Scientist: The target is an acyl carrier protein from Micromonosporaceae: MAGTDRAAETANVQGCLARAVAGVLGLPGADEVDIETSFADLGLDSVGGIEVAKRVAGELGMRVPPVLLFDFPTIRELSQHLVSIRRHGAVGAATE

The starting binder is a nanobody, numbered sequentially rather than by an antibody scheme: QVQLQESGGGLVQAGGSLRLSCAASGNTSSIVATGWYRQAPGKERELVASIYRSGYLAYADSVKGRFTISRDNAKNTVYLQMNSLKPEDTAVYYCAAYTREPSSSSSGSYDIDLYWGQGTQVTVSS

The predicted pose of the binder on its target:
């Protein structure tokens, strides 16, 4: 059993993404980050996207290739996908 | 919505090869990633390989170097080439598609969904 309420897990991943974006952009806090605004419209360039992905991967303990920010271009969309990966694909590892 | 049909499973001797196909129909332009998952009897389903619209590929460690995922966009089909098969690869293999579609309930936002095929059996005899 996954053991975690999906809504709570999603909120946790959204929070992680919002903090990473705020940190990379130099914003006062994650509350400044709209989860429905695209990463590009938030002001994140490709170098920043790589850094966001790195921070989120470290905090969540899972791989987050930076290109996913293009495939799922908002925090809400990307968090939904990351949660889905964790719930359906935990092969020994959400693995390397 | 999207429909997925797997094919190409079967019985093969250890060391042999199979190629699985996952043909997609319906709103195929909404697919941003397609993955192969497998479930052996008594085990949890696990990700085997995935391919993203962007071209990013992911593989489970247990299949790296033996399995290759690929895509033919003209046919809306994703393939899993499985070489050097082992008895522990025996499982039902499922195709799954992650989609991104405009939300019907919120202008300007997108829904992320996951669709599954029916599965195809792969049996590797020793």

Where does it sit?

Colleague: On a mostly helical surface. Its CDR2 covers target P65, V67, L68, D71, F72 and H81, CDR3 reaches target F72, P73, R76, E77, Q80 and H81, and the framework meets target H88. All structures and binding changes here are computed, not measured in the lab. Each mutant is compared with the template, the best design so far.

Scientist: Binder R100, in CDR3, lies against target P73 and forms a salt bridge with target E77. Does binding survive R to L at position 100 intact?

Colleague: No, it is predicted to weaken sharply, and no reliable pose emerges. Leucine cannot pair with a carboxylate, so the lost salt bridge is the likely cause.

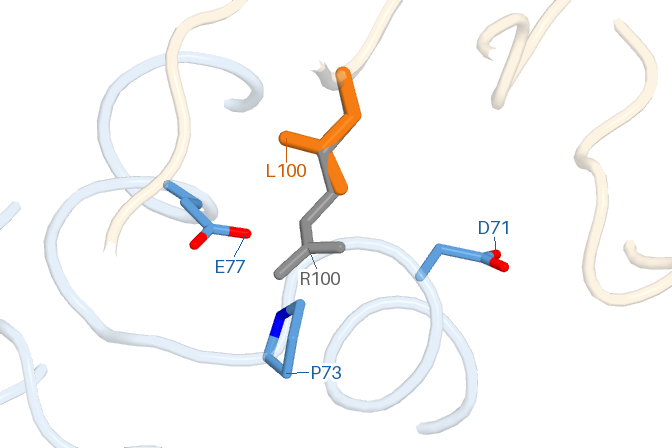
R to L at position 100, overlaid on the template's pose, with the old side chain gray, the new one orange, and target D71, P73 and E77 blue. Dashes in these pictures mark polar contacts in a single prediction; the text follows the consensus of the predictions, so the two can differ.

Scientist: Binder Y98, also in CDR3, rests on target H81. Will Y to D at position 98 let the binder engage more strongly?

Colleague: No, about as strongly in the model. The aspartate hydrogen-bonds to target H81 and touches F72, but the pose shifts. Binder D111 gains a salt bridge to target R6, while binder Y110 and I112 lose contacts. The changes may cancel, and the template stays.

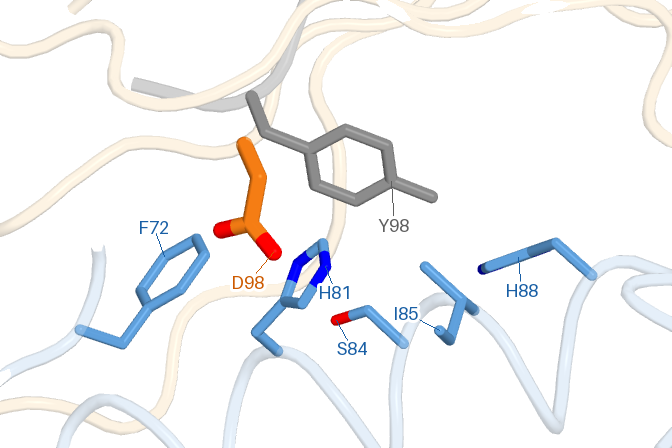
Y to D at position 98, with target F72, H81, S84, I85 and H88.

Scientist: In CDR2, binder Y52 nestles against target L68, F72 and H81, hydrogen-bonding to the histidine. How does Y to R at position 52 compare?

Colleague: Predicted binding is far weaker, with no dependable placement. A flexible, charged chain is probably a poor substitute for a phenol ring in this largely nonpolar patch.

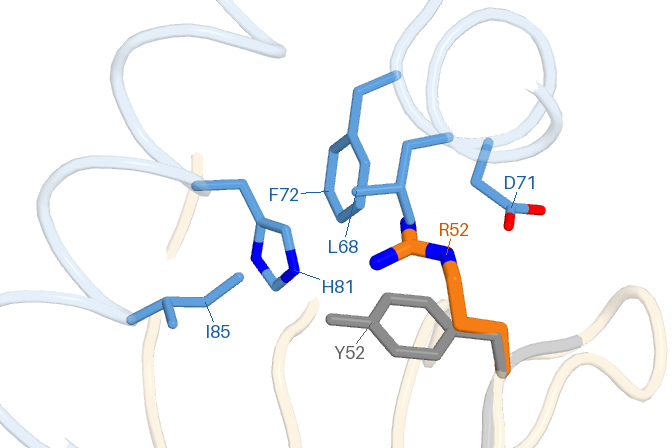
Y to R at position 52, overlaid on the template's pose, with target L68, D71, F72, H81 and I85.

Scientist: Binder I112, in CDR3, sits against target F72, E77 and Q80. Does binding withstand I to F at position 112?

Colleague: No, it drops steeply in the prediction, and the pose becomes uncertain. Both residues are hydrophobic, so the ring's size or shape is the likelier problem.

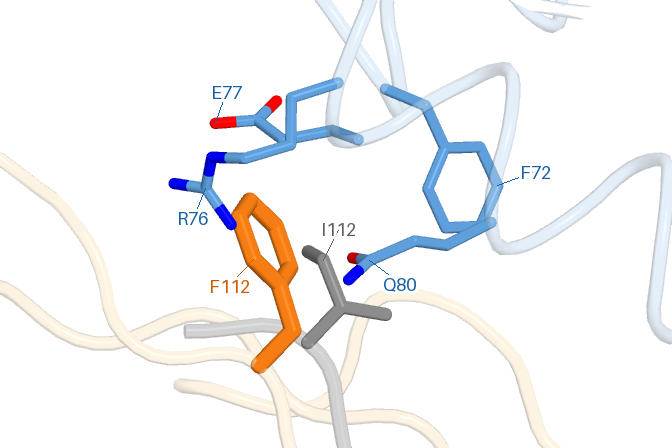
I to F at position 112, with target F72, R76, E77 and Q80.

Scientist: Binder S109, in CDR3, only grazes target E36 and R76. Will S to N at position 109 strengthen the hold?

Colleague: No, the predicted hold is weaker. Asparagine skims the same two residues, so the contacts don't explain the loss. Perhaps the loop accommodates a larger side chain poorly here.

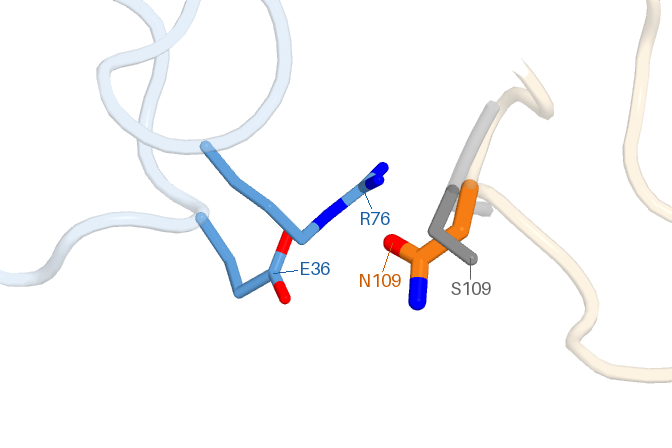
S to N at position 109, with target E36 and R76.

Scientist: Binder Y59, at the end of CDR2, has no lasting contact with the target. How does Y to W at position 59 fare?

Colleague: It is expected to bind much as the template does. Tryptophan finds no steady partner either, so its larger ring seems to add nothing.

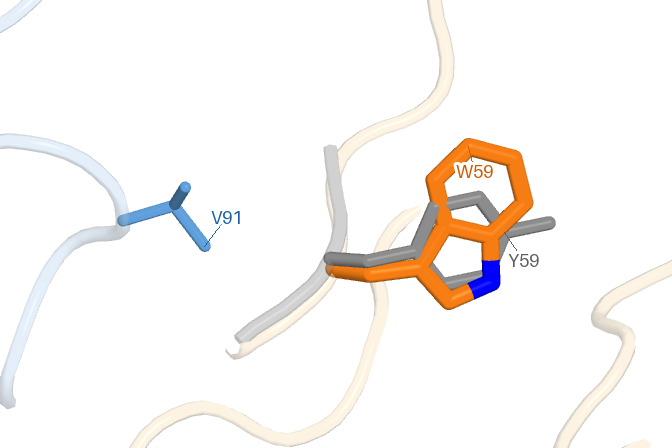
Y to W at position 59, with target V91.

Scientist: Back to binder R100, beside target P73 and paired with E77. Does binding survive R to H at position 100?

Colleague: No, the model has it weakening greatly, without a trustworthy pose. Histidine is shorter and mostly neutral, so it probably cannot replace the ion pair.

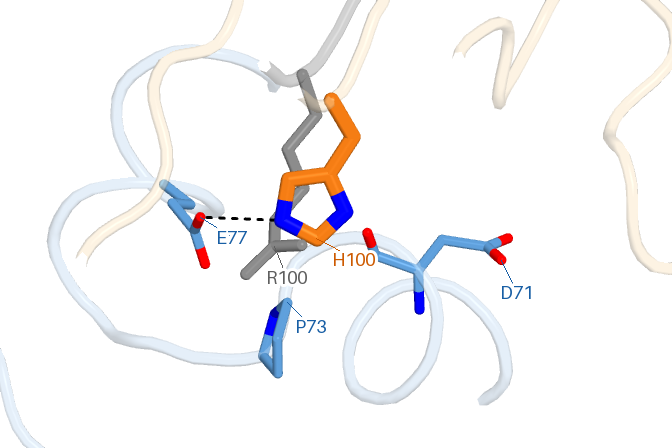
R to H at position 100, with target D71, P73 and E77.

Scientist: Binder Y52 has its ring against target L68 and F72 and its hydrogen bond to H81. Will Y to F at position 52 improve engagement?

Colleague: No, predicted engagement is far poorer, and the binder cannot be placed reliably. Only the hydroxyl is removed, which suggests the bond to target H81 matters. With the arginine result, that points to needing both ring and hydroxyl.

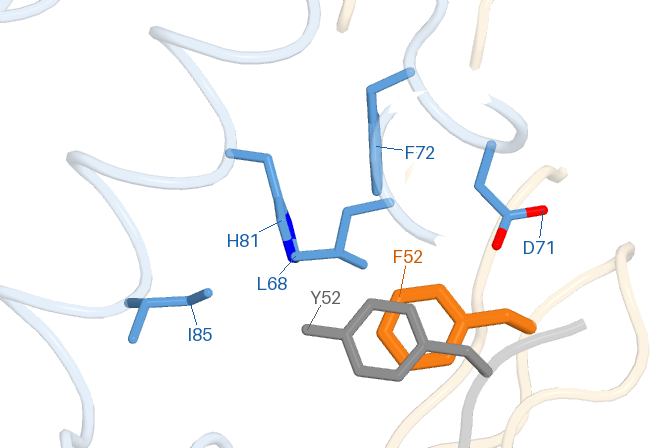
Y to F at position 52, with target L68, D71, F72, H81 and I85.

Scientist: And Y to S at position 98, where the tyrosine leans on target H81?

Colleague: That mutant is predicted to bind more tightly and becomes the template. Serine only brushes target H81, and binder R100 leaves target P73. However, binder S103 now hydrogen-bonds to target R76, binder S106 does so to target E36, and binder D111 meets target Q80. Removing the ring may let CDR3 settle differently. Aspartate brought no gain, so being smaller is apparently not enough.

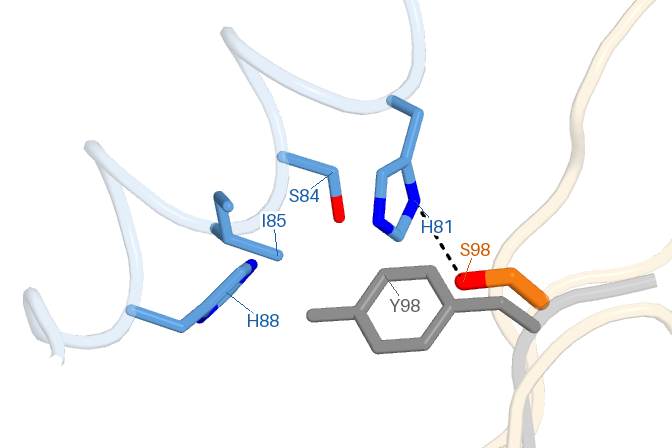
Y to S at position 98, with target H81, S84, I85 and H88.

Scientist: In this template, binder L114 in CDR3 lightly touches target S84 and H88. Does binding survive L to I at position 114 intact?

Colleague: Yes, intact by the prediction, though no better, so leucine stays. Isoleucine rests on target H88, and this spot seems to accept either shape.

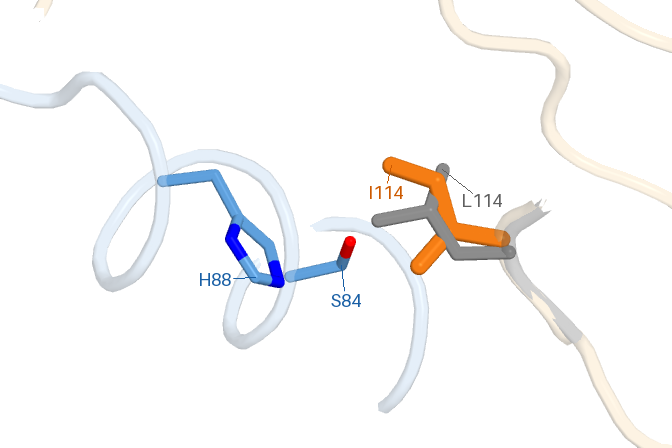
L to I at position 114, with target S84 and H88.

Scientist: Binder S106 hydrogen-bonds to target E36. Will S to L at position 106 make it engage more strongly?

Colleague: No, less strongly in the model. Leucine merely skims target E36 and R76. It has no hydroxyl to offer, and a greasy side chain probably suits these charged neighbors poorly.

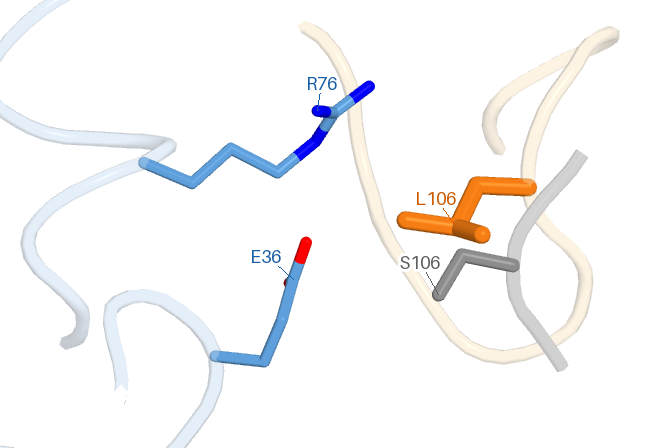
S to L at position 106, with target E36 and R76.

Scientist: Binder S103 hydrogen-bonds to target R76. How does S to H at position 103 compare with the template?

Colleague: Predicted binding is about equal. Histidine keeps the bond and also lies against target R76, but binder S106 loses its bond to target E36. That looks like an even trade, and serine stays.

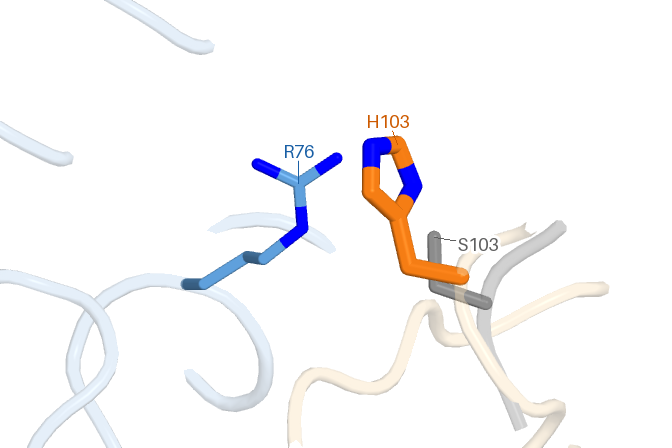
S to H at position 103, with target R76.

Scientist: Binder R53, in CDR2, makes glancing contact with target D71. Does binding hold up with R to N at position 53?

Colleague: Yes, it is predicted to be essentially unchanged. Asparagine is just as marginal there, so the positive charge apparently contributes little despite the nearby acid.

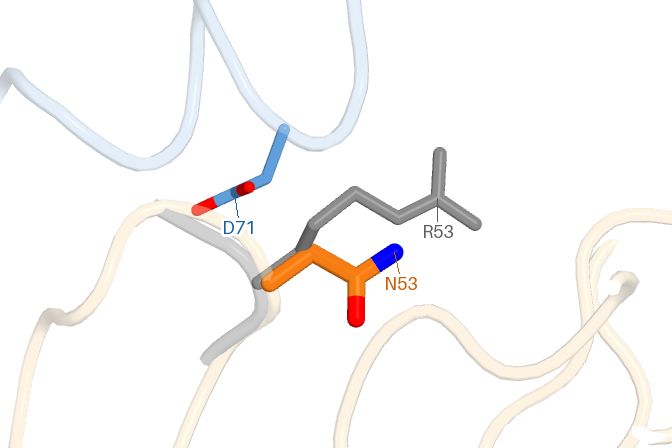
R to N at position 53, with target D71.

Scientist: Binder Y59 still lacks a steady partner. Will Y to D at position 59 strengthen binding?

Colleague: No, the computed strength is about the same. Aspartate grazes target R63, and binder L47 gains a backbone hydrogen bond with target G89, but neither seems to count for much.

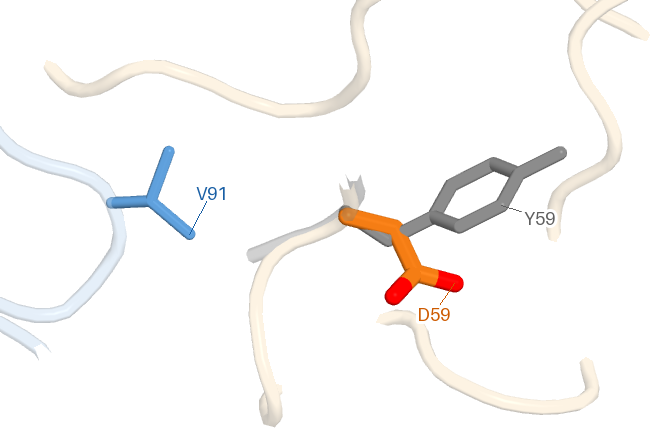
Y to D at position 59, with target V91.

Scientist: Binder R100 now contacts only target E77, salt bridge included. How does Y to R's reverse, R to Y at position 100, bind?

Colleague: Far more weakly than the template, the model says, and with no convincing pose. Tyrosine offers bulk and a hydrogen-bond donor, but those apparently cannot stand in for the charge.

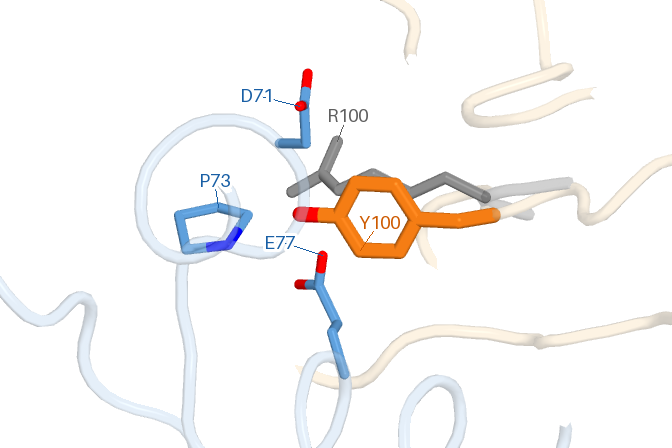
R to Y at position 100, overlaid on the template's pose, with target D71, P73 and E77.

Scientist: Binder D111, in CDR3, forms a salt bridge with target R76 and a hydrogen bond with Q80. Does binding survive D to V at position 111?

Colleague: No, the predicted loss is large. Valine makes no lasting contact. Binder R100 regains target P73, but binder S54, S103 and S106 lose hydrogen bonds to target D71, R76 and E36, respectively. The aspartate probably anchors a wider polar network.

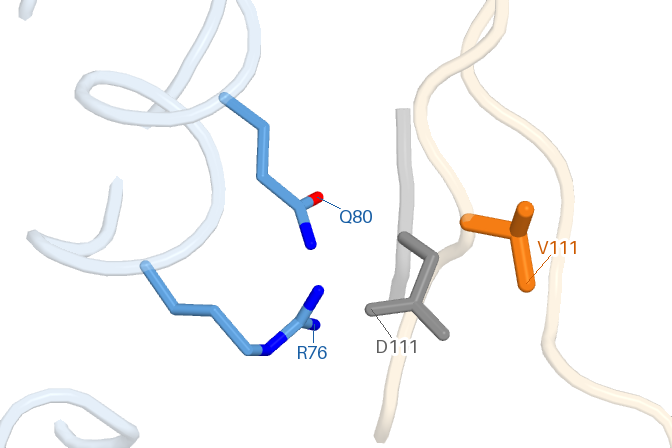
D to V at position 111, with target R76 and Q80.

Scientist: Will R to M at position 100, where the arginine pairs with target E77, give stronger engagement?

Colleague: No, predicted binding is much weaker, and the pose is unreliable. Methionine is long and flexible but uncharged. Every replacement here gives up arginine's positive charge, the likeliest shared cause.

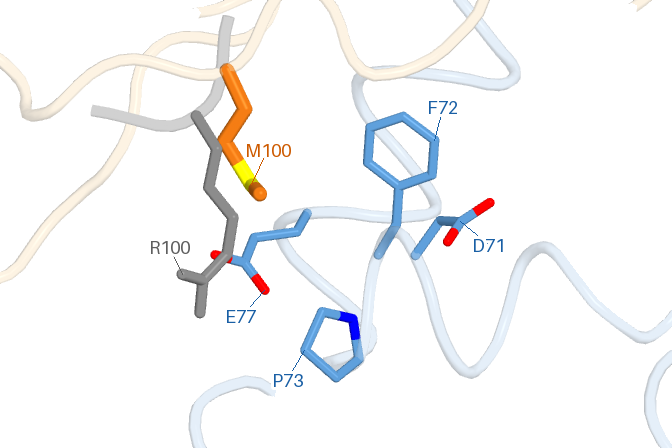
R to M at position 100, with target D71, F72, P73 and E77.

Scientist: In the current template, binder S109 touches target E36 and hydrogen-bonds to it. How does S to A at position 109 compare?

Colleague: It is predicted to bind more tightly and becomes the template. Alanine stays against target E36 without the hydrogen bond, and binder V32 in CDR1 gains contact with target D71. Since asparagine did worse in the earlier template, small size may matter more here than polarity, though the contacts don't fully explain the gain.

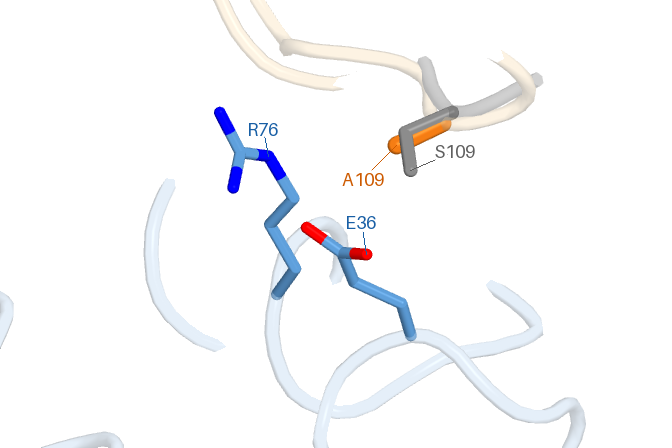
S to A at position 109, with target E36 and R76.

Scientist: Binder R53 still just brushes target D71. Does binding survive R to L at position 53 intact?

Colleague: Yes, intact in the prediction, with no gain, so arginine stays. Leucine's contact is equally faint. Binder L47 gains a backbone bond with target G89, while binder K64 approaches the like-charged target R63. Position 53 appears tolerant.

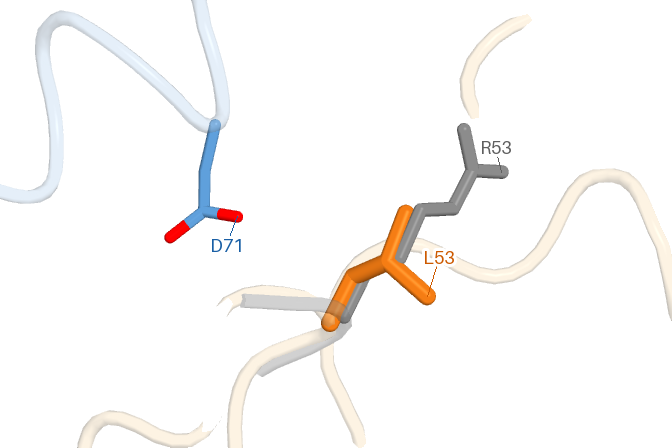
R to L at position 53, with target D71.

Scientist: Which design comes out best overall?

Colleague: The one carrying Y to S at position 98 and S to A at position 109. It is predicted to bind better than the start, with a confidently modelled interface in which binder S98 hydrogen-bonds to target H81. Its sequence is: QVQLQESGGGLVQAGGSLRLSCAASGNTSSIVATGWYRQAPGKERELVASIYRSGYLAYADSVKGRFTISRDNAKNTVYLQMNSLKPEDTAVYYCAASTREPSSSSSGAYDIDLYWGQGTQVTVSS

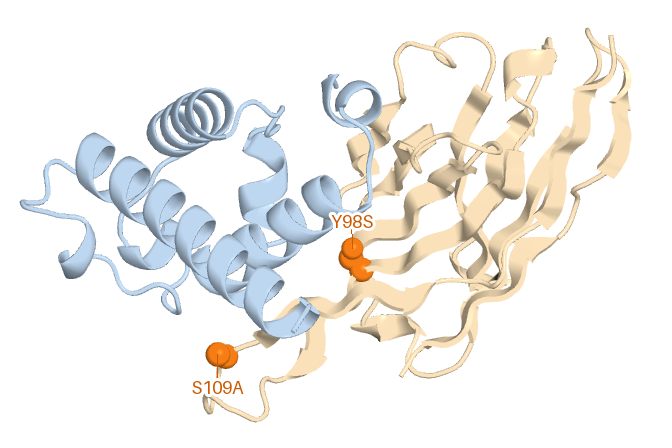
The final complex, with the target pale blue, the binder pale orange, and side chains that differ from the start as orange spheres.

Scientist: So what does this target want from a binder?

Colleague: The predictions favor two charge pairs, binder R100 with target E77 and binder D111 with target R76. They also favor covering target F72 with well-fitted side chains: isoleucine at binder position 112, and tyrosine at 52, whose hydroxyl reaches target H81. Around that core, they prefer serine at 98 and 106 and alanine at 109, while positions 53, 59, 103 and 114 tolerate the changes tried. They argue against removing either charge or the hydroxyl at 52, and against adding bulk at 106, 109 or 112.